Antibody Fv mutants against a bacterial NIPSNAP domain-containing protein

The target was a bacterial NIPSNAP domain-containing protein: MIIFQRTASIAPGKAGPALAFAHEIAKTFKAMTSLDLTVMMPVGGNPNRVAWRASYKDLAQMDEMTMKMMSDKNYMSQVASAADLFIPGSVNDEIWRTV

The starting Fv, numbered sequentially along each chain, was: VH: QVQLVQSGAEVKKPGASVKVSCKAFGYELFVYGIHWVRQAPGQGLEWVGWIRTVSGKTNYAQKFQGRVTMTRDTSISTAYMELSRLRSDDTAVYYCARGNNQGMAFDIWGQGTMVTVSS VL: DIQMTQSPSSVSASVGDRVTIACRASESISAYLNWYQQRPGKAPQLLIYAVPFLQSGVPSRFSGSGSGTDFTLTINSLQPEDFATYYCQQNADLPWTFGGGTKLEIK

Modelled complex:
Amino acid sequence: MIIFQRTASIAPGKAGPALAFAHEIAKTFKAMTSLDLTVMMPVGGNPNRVAWRASYKDLAQMDEMTMKMMSDKNYMSQVASAADLFIPGSVNDEIWRTV
Amino acid sequence: QVQLVQSGAEVKKPGASVKVSCKAFGYELFVYGIHWVRQAPGQGLEWVGWIRTVSGKTNYAQKFQGRVTMTRDTSISTAYMELSRLRSDDTAVYYCARGNNQGMAFDIWGQGTMVTVSS
Amino acid sequence: DIQMTQSPSSVSASVGDRVTIACRASESISAYLNWYQQRPGKAPQLLIYAVPFLQSGVPSRFSGSGSGTDFTLTINSLQPEDFATYYCQQNADLPWTFGGGTKLEIK
């Protein structure tokens, strides 16, 4: 199984809008892929972060779904319109394999 | 730490072929796509094509279709671009670049490989 | 193919200045616009992706804006290391295409 996780730092005063945006992205992802995208907030560590997590059966499924999302104009515009909710340069992606 | 390292400069005659290698360090090659971009001396950037390293599927710019082949060997973390039937206007620096998962932008580039085609 | 037109082709500016570089697409490319910096003799480096997103490690004096066909790269408080050529690039439709470049010279 492959786990994808994206983390971003929330800009000052933007917690409400950032969390609302994160849930809207999860809805869009589900509608387009039929897979779940889990929205998460930190319990500890740096408090002003949000994360998105998806599980894929293998790298081929992750590659296919990633290409599907990035090829959609509406999704890409939705993401670009929310850029000011996050600290510039703070997006971090991690990709894990279960063992 | 994350880097792409390309093979050395090549000098070729018209009609020959060249094969440029691009080795990935510090990450799994098959996680990201590899693009090839060229730059003729004193000129701008031109996209040649890409390979999705997980599947091996390729897309080439129309002007290179039939002359270019892109492959990869995930066991040695290396991508390749072969350009055949070379002509003098193929003289350029050829870059490999990694497409990111945040918009397919080229976030890591190789150092470039100069290919000179002269008679 | 989508043509990308940059202006100006070159600009001279002083350290501390605000510099603006324009990029125009021949048709709408939504948010599929990236910016690269290329220093002399070096490979290009990603500055900004998908219009406004700053690449990790890039100074915050760089910013991108625009949508549709008209896009702008802005450098606030120009530094000596910003001497380079800047390229916009669309990845909305194949083949991916680049602008002709803008050469920034520091006075």

All structures and binding effects here were computed, and none was measured.

The first mutant combined VH N101I/G103F with VL Y49R/S56M. The original residues made only light contacts: VH N101 with target R6, T66, M70, D93 and I95, VH G103 with target M70 and M76, VL Y49 with target V91, and VL S56 with target G89. The prediction classed it as strongly affinity-reducing. It could not be placed reliably on the target, and no single mutation could be blamed. The starting Fv remained the template, the best design so far and the parent of the next mutant.

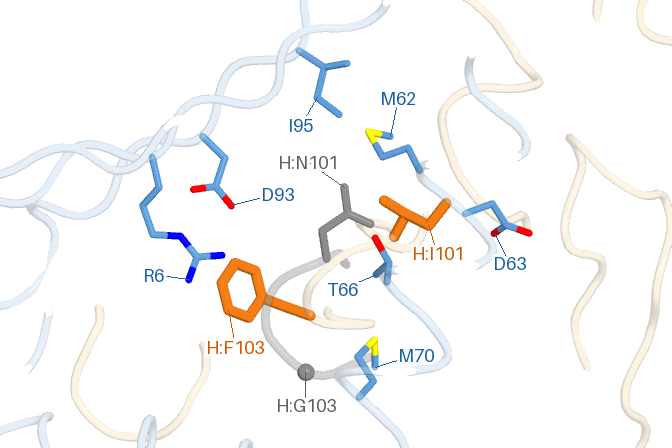
VH N101I/G103F near target R6, M70, D93 and I95, with old side chains in gray, new ones in orange and target residues in blue. The close-ups each come from a single predicted structure, whose polar contacts are dashed; the text goes by what most predictions agree on, which may be fewer bonds.

VL L54K changed a CDR-L2 leucine that rested against target P88. Following this mutation, the complex was predicted to be far less stable. No dependable binding mode emerged, possibly because a positive charge is poorly tolerated beside this target loop.

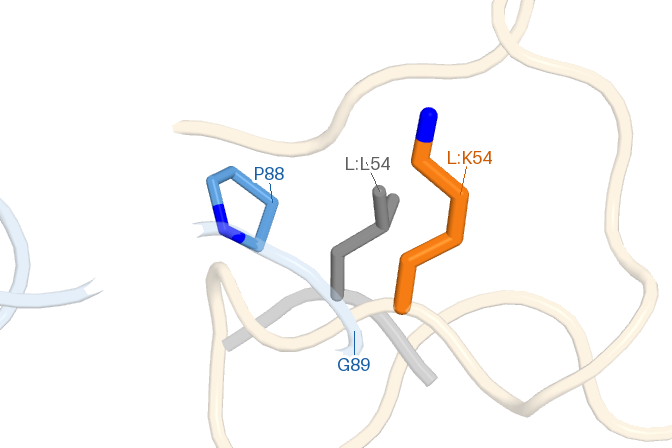
VL L54K beside target P88 and G89.

VH Q102W replaced a CDR-H3 glutamine that hydrogen-bonded to target D93. The computed consequence for complex formation was a loss. The tryptophan lay against target R6 and V79, and VH N101 gained contact with target D93, but the hydrogen bond was gone and VH M104 lost target M67. The added bulk apparently did not repay those losses.

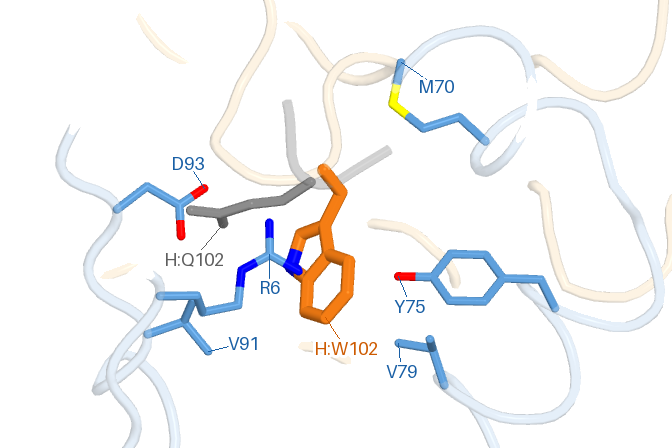
VH Q102W among target R6, V79, V91 and D93.

VH Y32I was paired with VL Y32V. The VH tyrosine only grazed target I95, whereas the VL tyrosine hydrogen-bonded to the backbone of target M70, S71 and D72 and lay against M70, K73 and M76. This variant's predicted engagement with the target faded. VH I32 brushed target D63 and VH V31 picked up target I95, but VL V32 kept only target M76. The lost hydrogen bonds were a plausible cause, though neither mutation was tested alone.

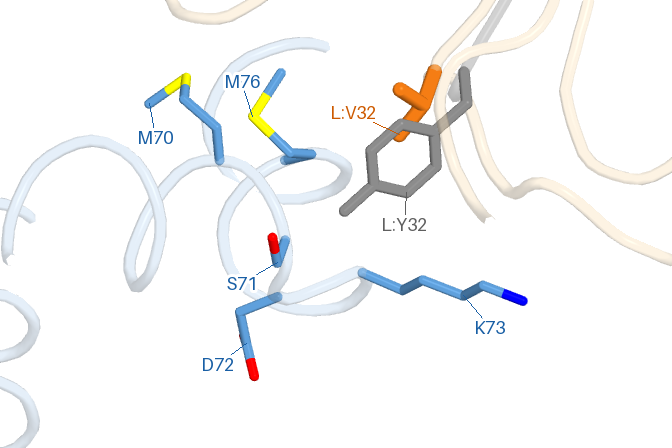
VL Y32V beside target M70, S71, D72, K73 and M76.

VL Y32Q/F53V changed the same CDR-L1 tyrosine and a CDR-L2 phenylalanine that covered target V79, A80 and A83. The mutant was classed as affinity-reducing in the prediction. The Fv shifted, leaving VL Q32 on target M76 and VL V53 on target A83 and D84. VH V54 traded target A60 for M62 and VH S55 gained a hydrogen bond to target D63, while VH Q102 lost its bond to target D93 and VL L54 left target P88. Removing both rings probably loosened the hold of VL.

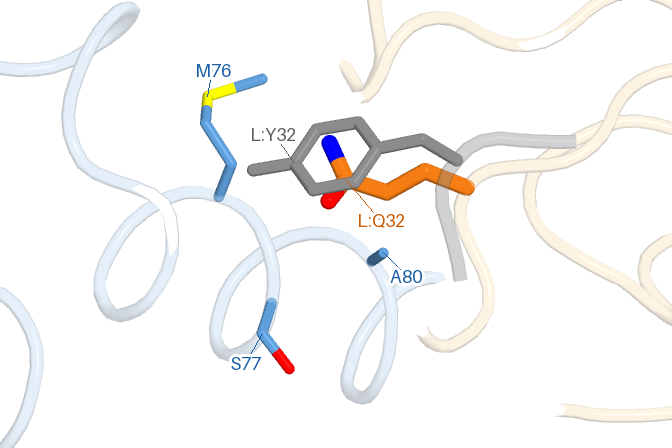
VL Y32Q near target M76, S77 and A80, with the template laid onto the mutant's pose.

VH V54Y/N101Q/Q102L came with VL F53W. In the template, VH V54 sat against target L59, A60 and D63, VH N101 and Q102 lay by target D93, and VL F53 covered target V79, A80 and A83. Following these mutations, the modelled complex was much less stable. Its geometry was too uncertain to show which change mattered.

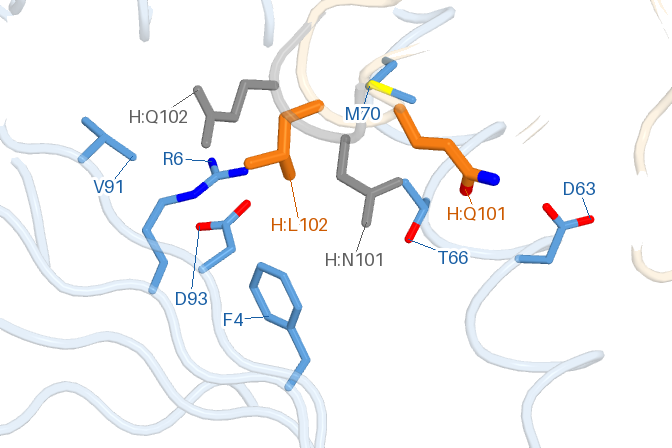
VH N101Q/Q102L near target F4, R6, V91 and D93, with the mutant laid onto the template's pose.

VH W50L/V54F/N101Q was combined with VL S56T. VH W50 had leaned on target M67 and VH V54 on target L59, A60 and D63, while the other two made only glancing contacts. The predicted effect on complex formation was a large loss. No trustworthy placement was found. Shrinking the tryptophan may have uncovered target M67, but that change was not isolated.

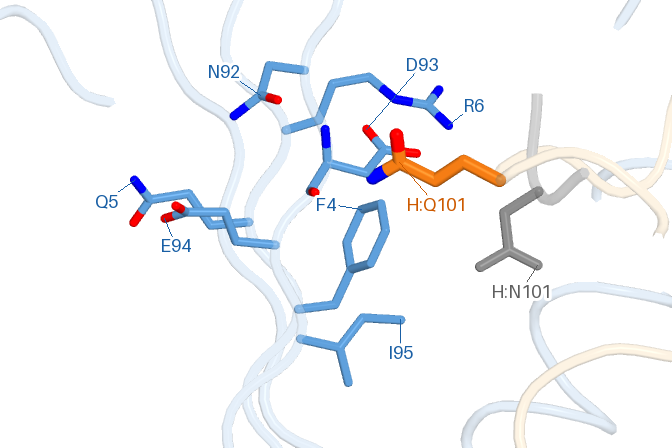
VH N101Q near target F4, R6, D93 and I95, with the mutant laid onto the template's pose.

VH N100F and VL L54V altered an asparagine that skimmed target M70 and the leucine on target P88. The variant's engagement was expected to fade sharply. The Fv had no well-defined position, so contacts could not explain the result.

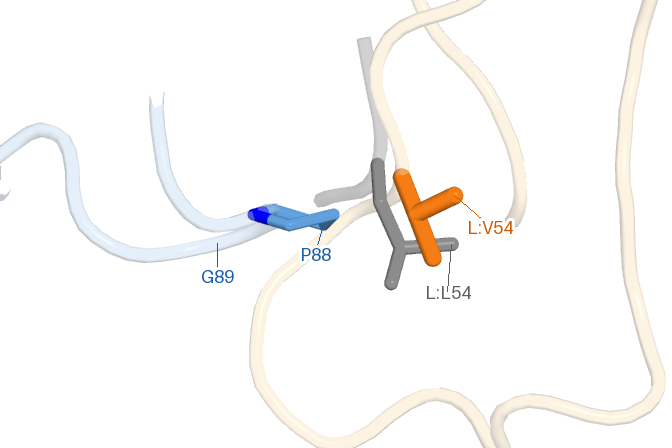
VL L54V beside target P88 and G89.

VH Q102I/A105G was joined with VL S30G/F53W. VH Q102 had bonded to target D93, VH A105 had no steady target contact, VL S30 brushed target K73 and S77, and VL F53 lay over target V79, A80 and A83. The computed classification was strongly affinity-reducing. New contacts could not be assigned. An isoleucine side chain cannot hydrogen-bond to target D93, and two added glycines may have loosened the loops, but neither explanation was tested separately.

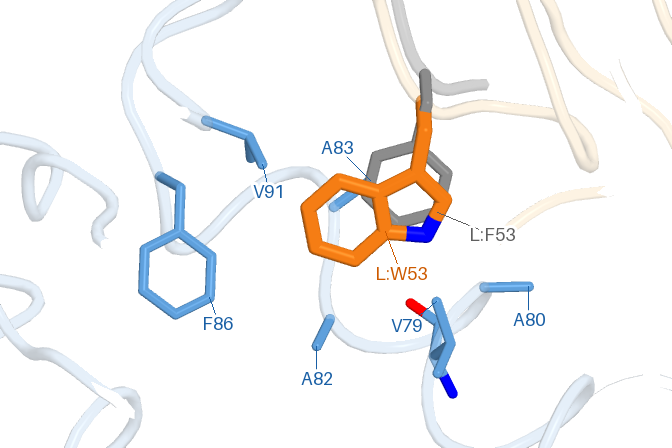
VL F53W among target V79, A82, A83, F86 and V91.

VH N100Q added one methylene to the asparagine at the edge of target M70. Following this mutation, the complex was predicted to be far less stable, with no reliable arrangement of the partners. So faint a contact did not explain so large an effect. The asparagine may instead support the shape of CDR-H3, which would also fit the mutant containing VH N100F.

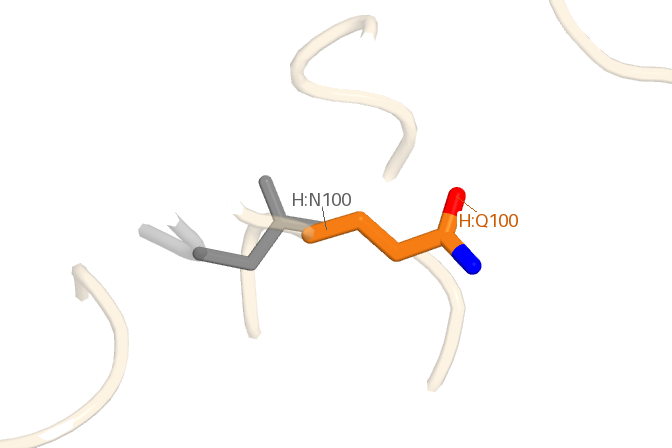
VH N100Q, with no target residue close enough to be drawn.

VL S56D replaced a serine that just reached target G89. Its modelled consequence for complex formation was a large loss. The binding mode was unresolved and the cause unclear, although a carboxylate may be costly to desolvate beside this target loop.

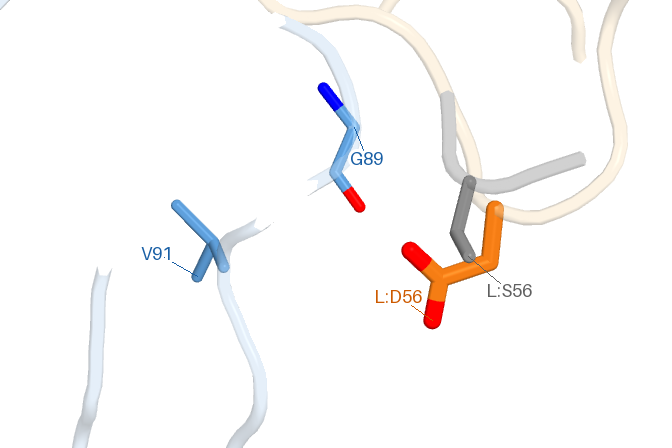
VL S56D near target G89 and V91.

VH N101V and VL F53V changed the asparagine lying loosely by target R6 and D93 and the ring on target V79, A80 and A83. This variant's predicted engagement fell steeply, and no credible complex was obtained. Both mutants carrying VL F53V had now fared poorly, hinting that valine was too small there, although each also held another mutation.

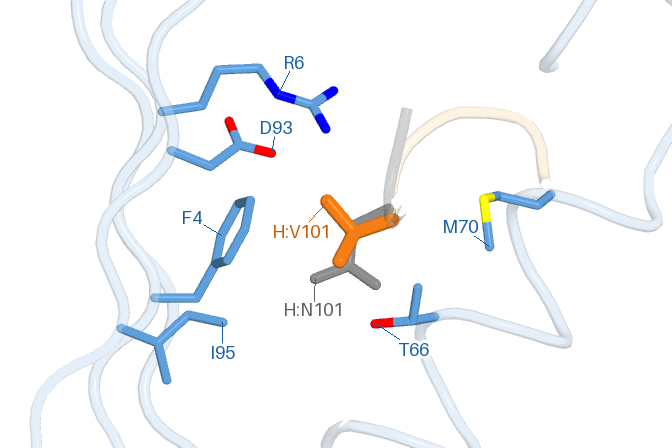
VH N101V near target R6, M70, D93 and I95, with the mutant laid onto the template's pose.

VL L54Q put a neutral amide in place of the leucine on target P88. The prediction classed it as about affinity-neutral, and the starting Fv stayed the template. Glutamine kept the contact with target P88. This suggested that the trouble with lysine had been its charge or reach rather than polarity as such.

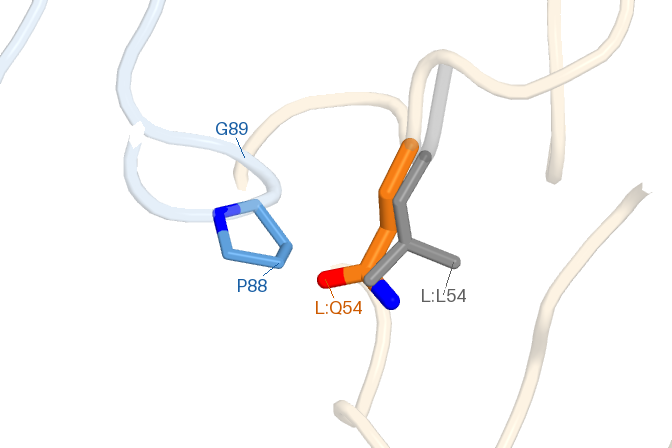
VL L54Q beside target P88 and G89.

VL F53W, on its own, enlarged the ring over target V79, A80 and A83. Following this mutation, the modelled complex was far more stable, and the mutant became the template. The tryptophan contacted target V79, A82, A83, F86 and V91, probably filling a hydrophobic patch between helix and loop more completely. The two earlier mutants containing it had evidently been undone by their accompanying mutations.

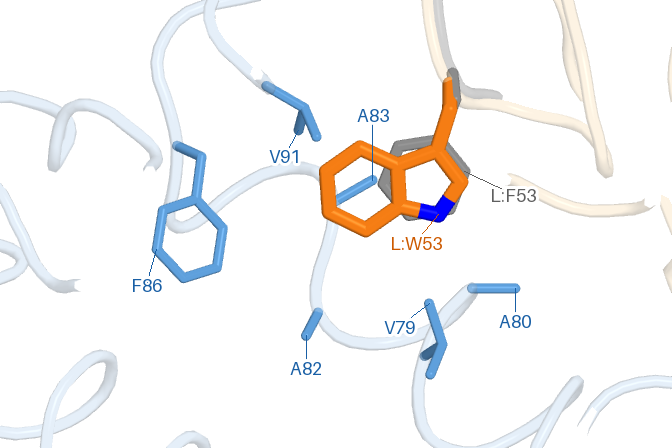
VL F53W among target V79, A80, A82, A83, F86 and V91.

VH Y32F/G33P and VL Y32N/P52A were added to this template. VH Y32 had grazed target I95, and VH G33 had no steady contact. VL Y32 had bonded to the backbone of target M70 and S71 and lain against M70, K73 and M76, while VL P52 rested on target A80 and A83. The predicted consequence for complex formation was a gain, and all four mutations entered the template.

VH F32 settled against target I95, VH P33 brushed target D63, and VH Q102 gained target V91. VL N32 kept target M76 and a hydrogen bond to the M70 backbone, while VL S30 now met target K73 and bonded to its backbone. VL A52 made only faint contacts, and VL L54 lost a contact with target G89. Retaining a backbone bond may have distinguished asparagine from valine and glutamine at VL 32, but the credit belonged to the four mutations together.

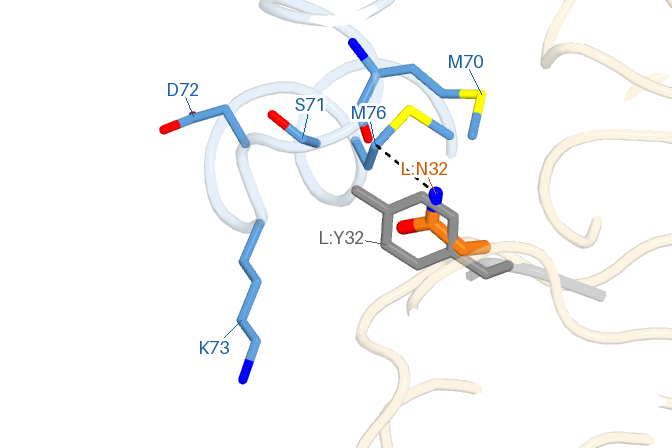
VL Y32N beside target M70, S71, D72, K73 and M76.

VH F30R/F32Y replaced the phenylalanine on target L59 and restored tyrosine beside target I95. The variant's predicted engagement intensified, and it became the template. Both new residues kept those partners, and VH V54 regained contact with target D63. VH R30 also came close to target R97, a like charge, so the contacts did not readily explain the gain.

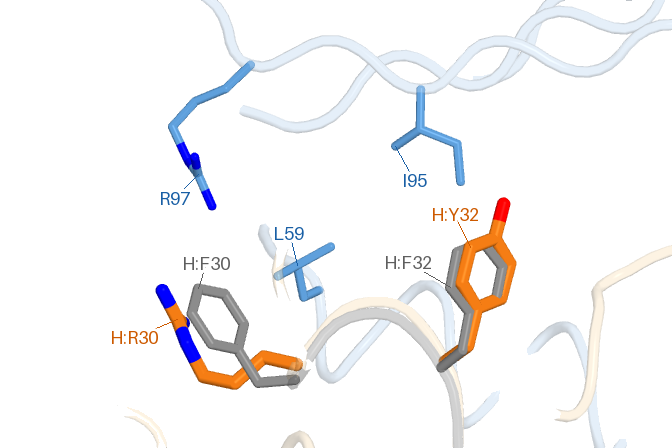
VH F30R/F32Y near target L59, I95 and R97.

VH V54Y and VL S30D changed the valine on target L59, A60 and D63 and the serine bonded to the backbone of target K73. The computed classification was affinity-reducing, and the template was kept. VH Y54 held target L59 and A60 but not D63, VL D30 touched target K73 without the hydrogen bond, and VH R30 lost target L59. Crowding by the tyrosine, the missing bond or both may have been responsible.

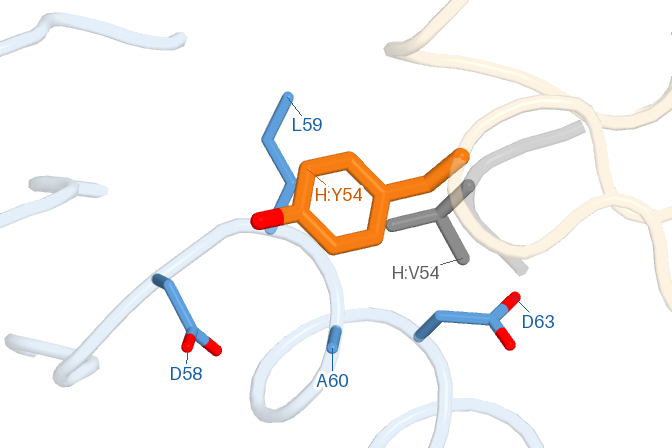
VH V54Y near target D58, L59, A60 and D63.

The best design overall carried VH F30R/G33P and VL Y32N/P52A/F53W, and was predicted to bind far better than the starting Fv. Its sequence was: VH: QVQLVQSGAEVKKPGASVKVSCKAFGYELRVYPIHWVRQAPGQGLEWVGWIRTVSGKTNYAQKFQGRVTMTRDTSISTAYMELSRLRSDDTAVYYCARGNNQGMAFDIWGQGTMVTVSS VL: DIQMTQSPSSVSASVGDRVTIACRASESISANLNWYQQRPGKAPQLLIYAVAWLQSGVPSRFSGSGSGTDFTLTINSLQPEDFATYYCQQNADLPWTFGGGTKLEIK

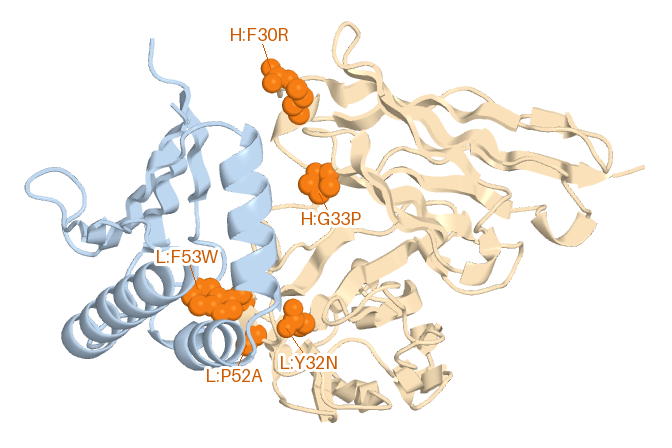
The whole final complex, with the target in pale blue, the Fv in pale orange and side chains that differ from the start as orange spheres.

The predictions most clearly favored a large aromatic residue at VL 53, where tryptophan covered target V79, A82, A83, F86 and V91 and, in the final complex, hydrogen-bonded to the V79 backbone. Other nonpolar contacts came from VH W50 on target M67, VH M104 on target M67 and M70, VH Y32 on target I95, and VH R30, V31 and a compact V54 around target L59. Leucine and glutamine served about equally at VL 54 against target P88.

Around these patches, the favored design placed polar partners. VH Q102 hydrogen-bonded to target D93, and the backbone of VH N101 to target R6. VH R52 and E28 formed salt bridges with target D63 and R97, respectively, and the small, neutral VL S30 and N32 bonded to the backbone of target K73 and M70.

The predictions disfavored lysine at VL 54, aspartate at VL 56, tryptophan at VH 102 and even the conservative glutamine at VH 100. Mutants that replaced VH N101, put an aromatic ring at VH 54 or shrank VL 53 to valine were also all predicted to bind less well, although those changes were only seen in combination with others.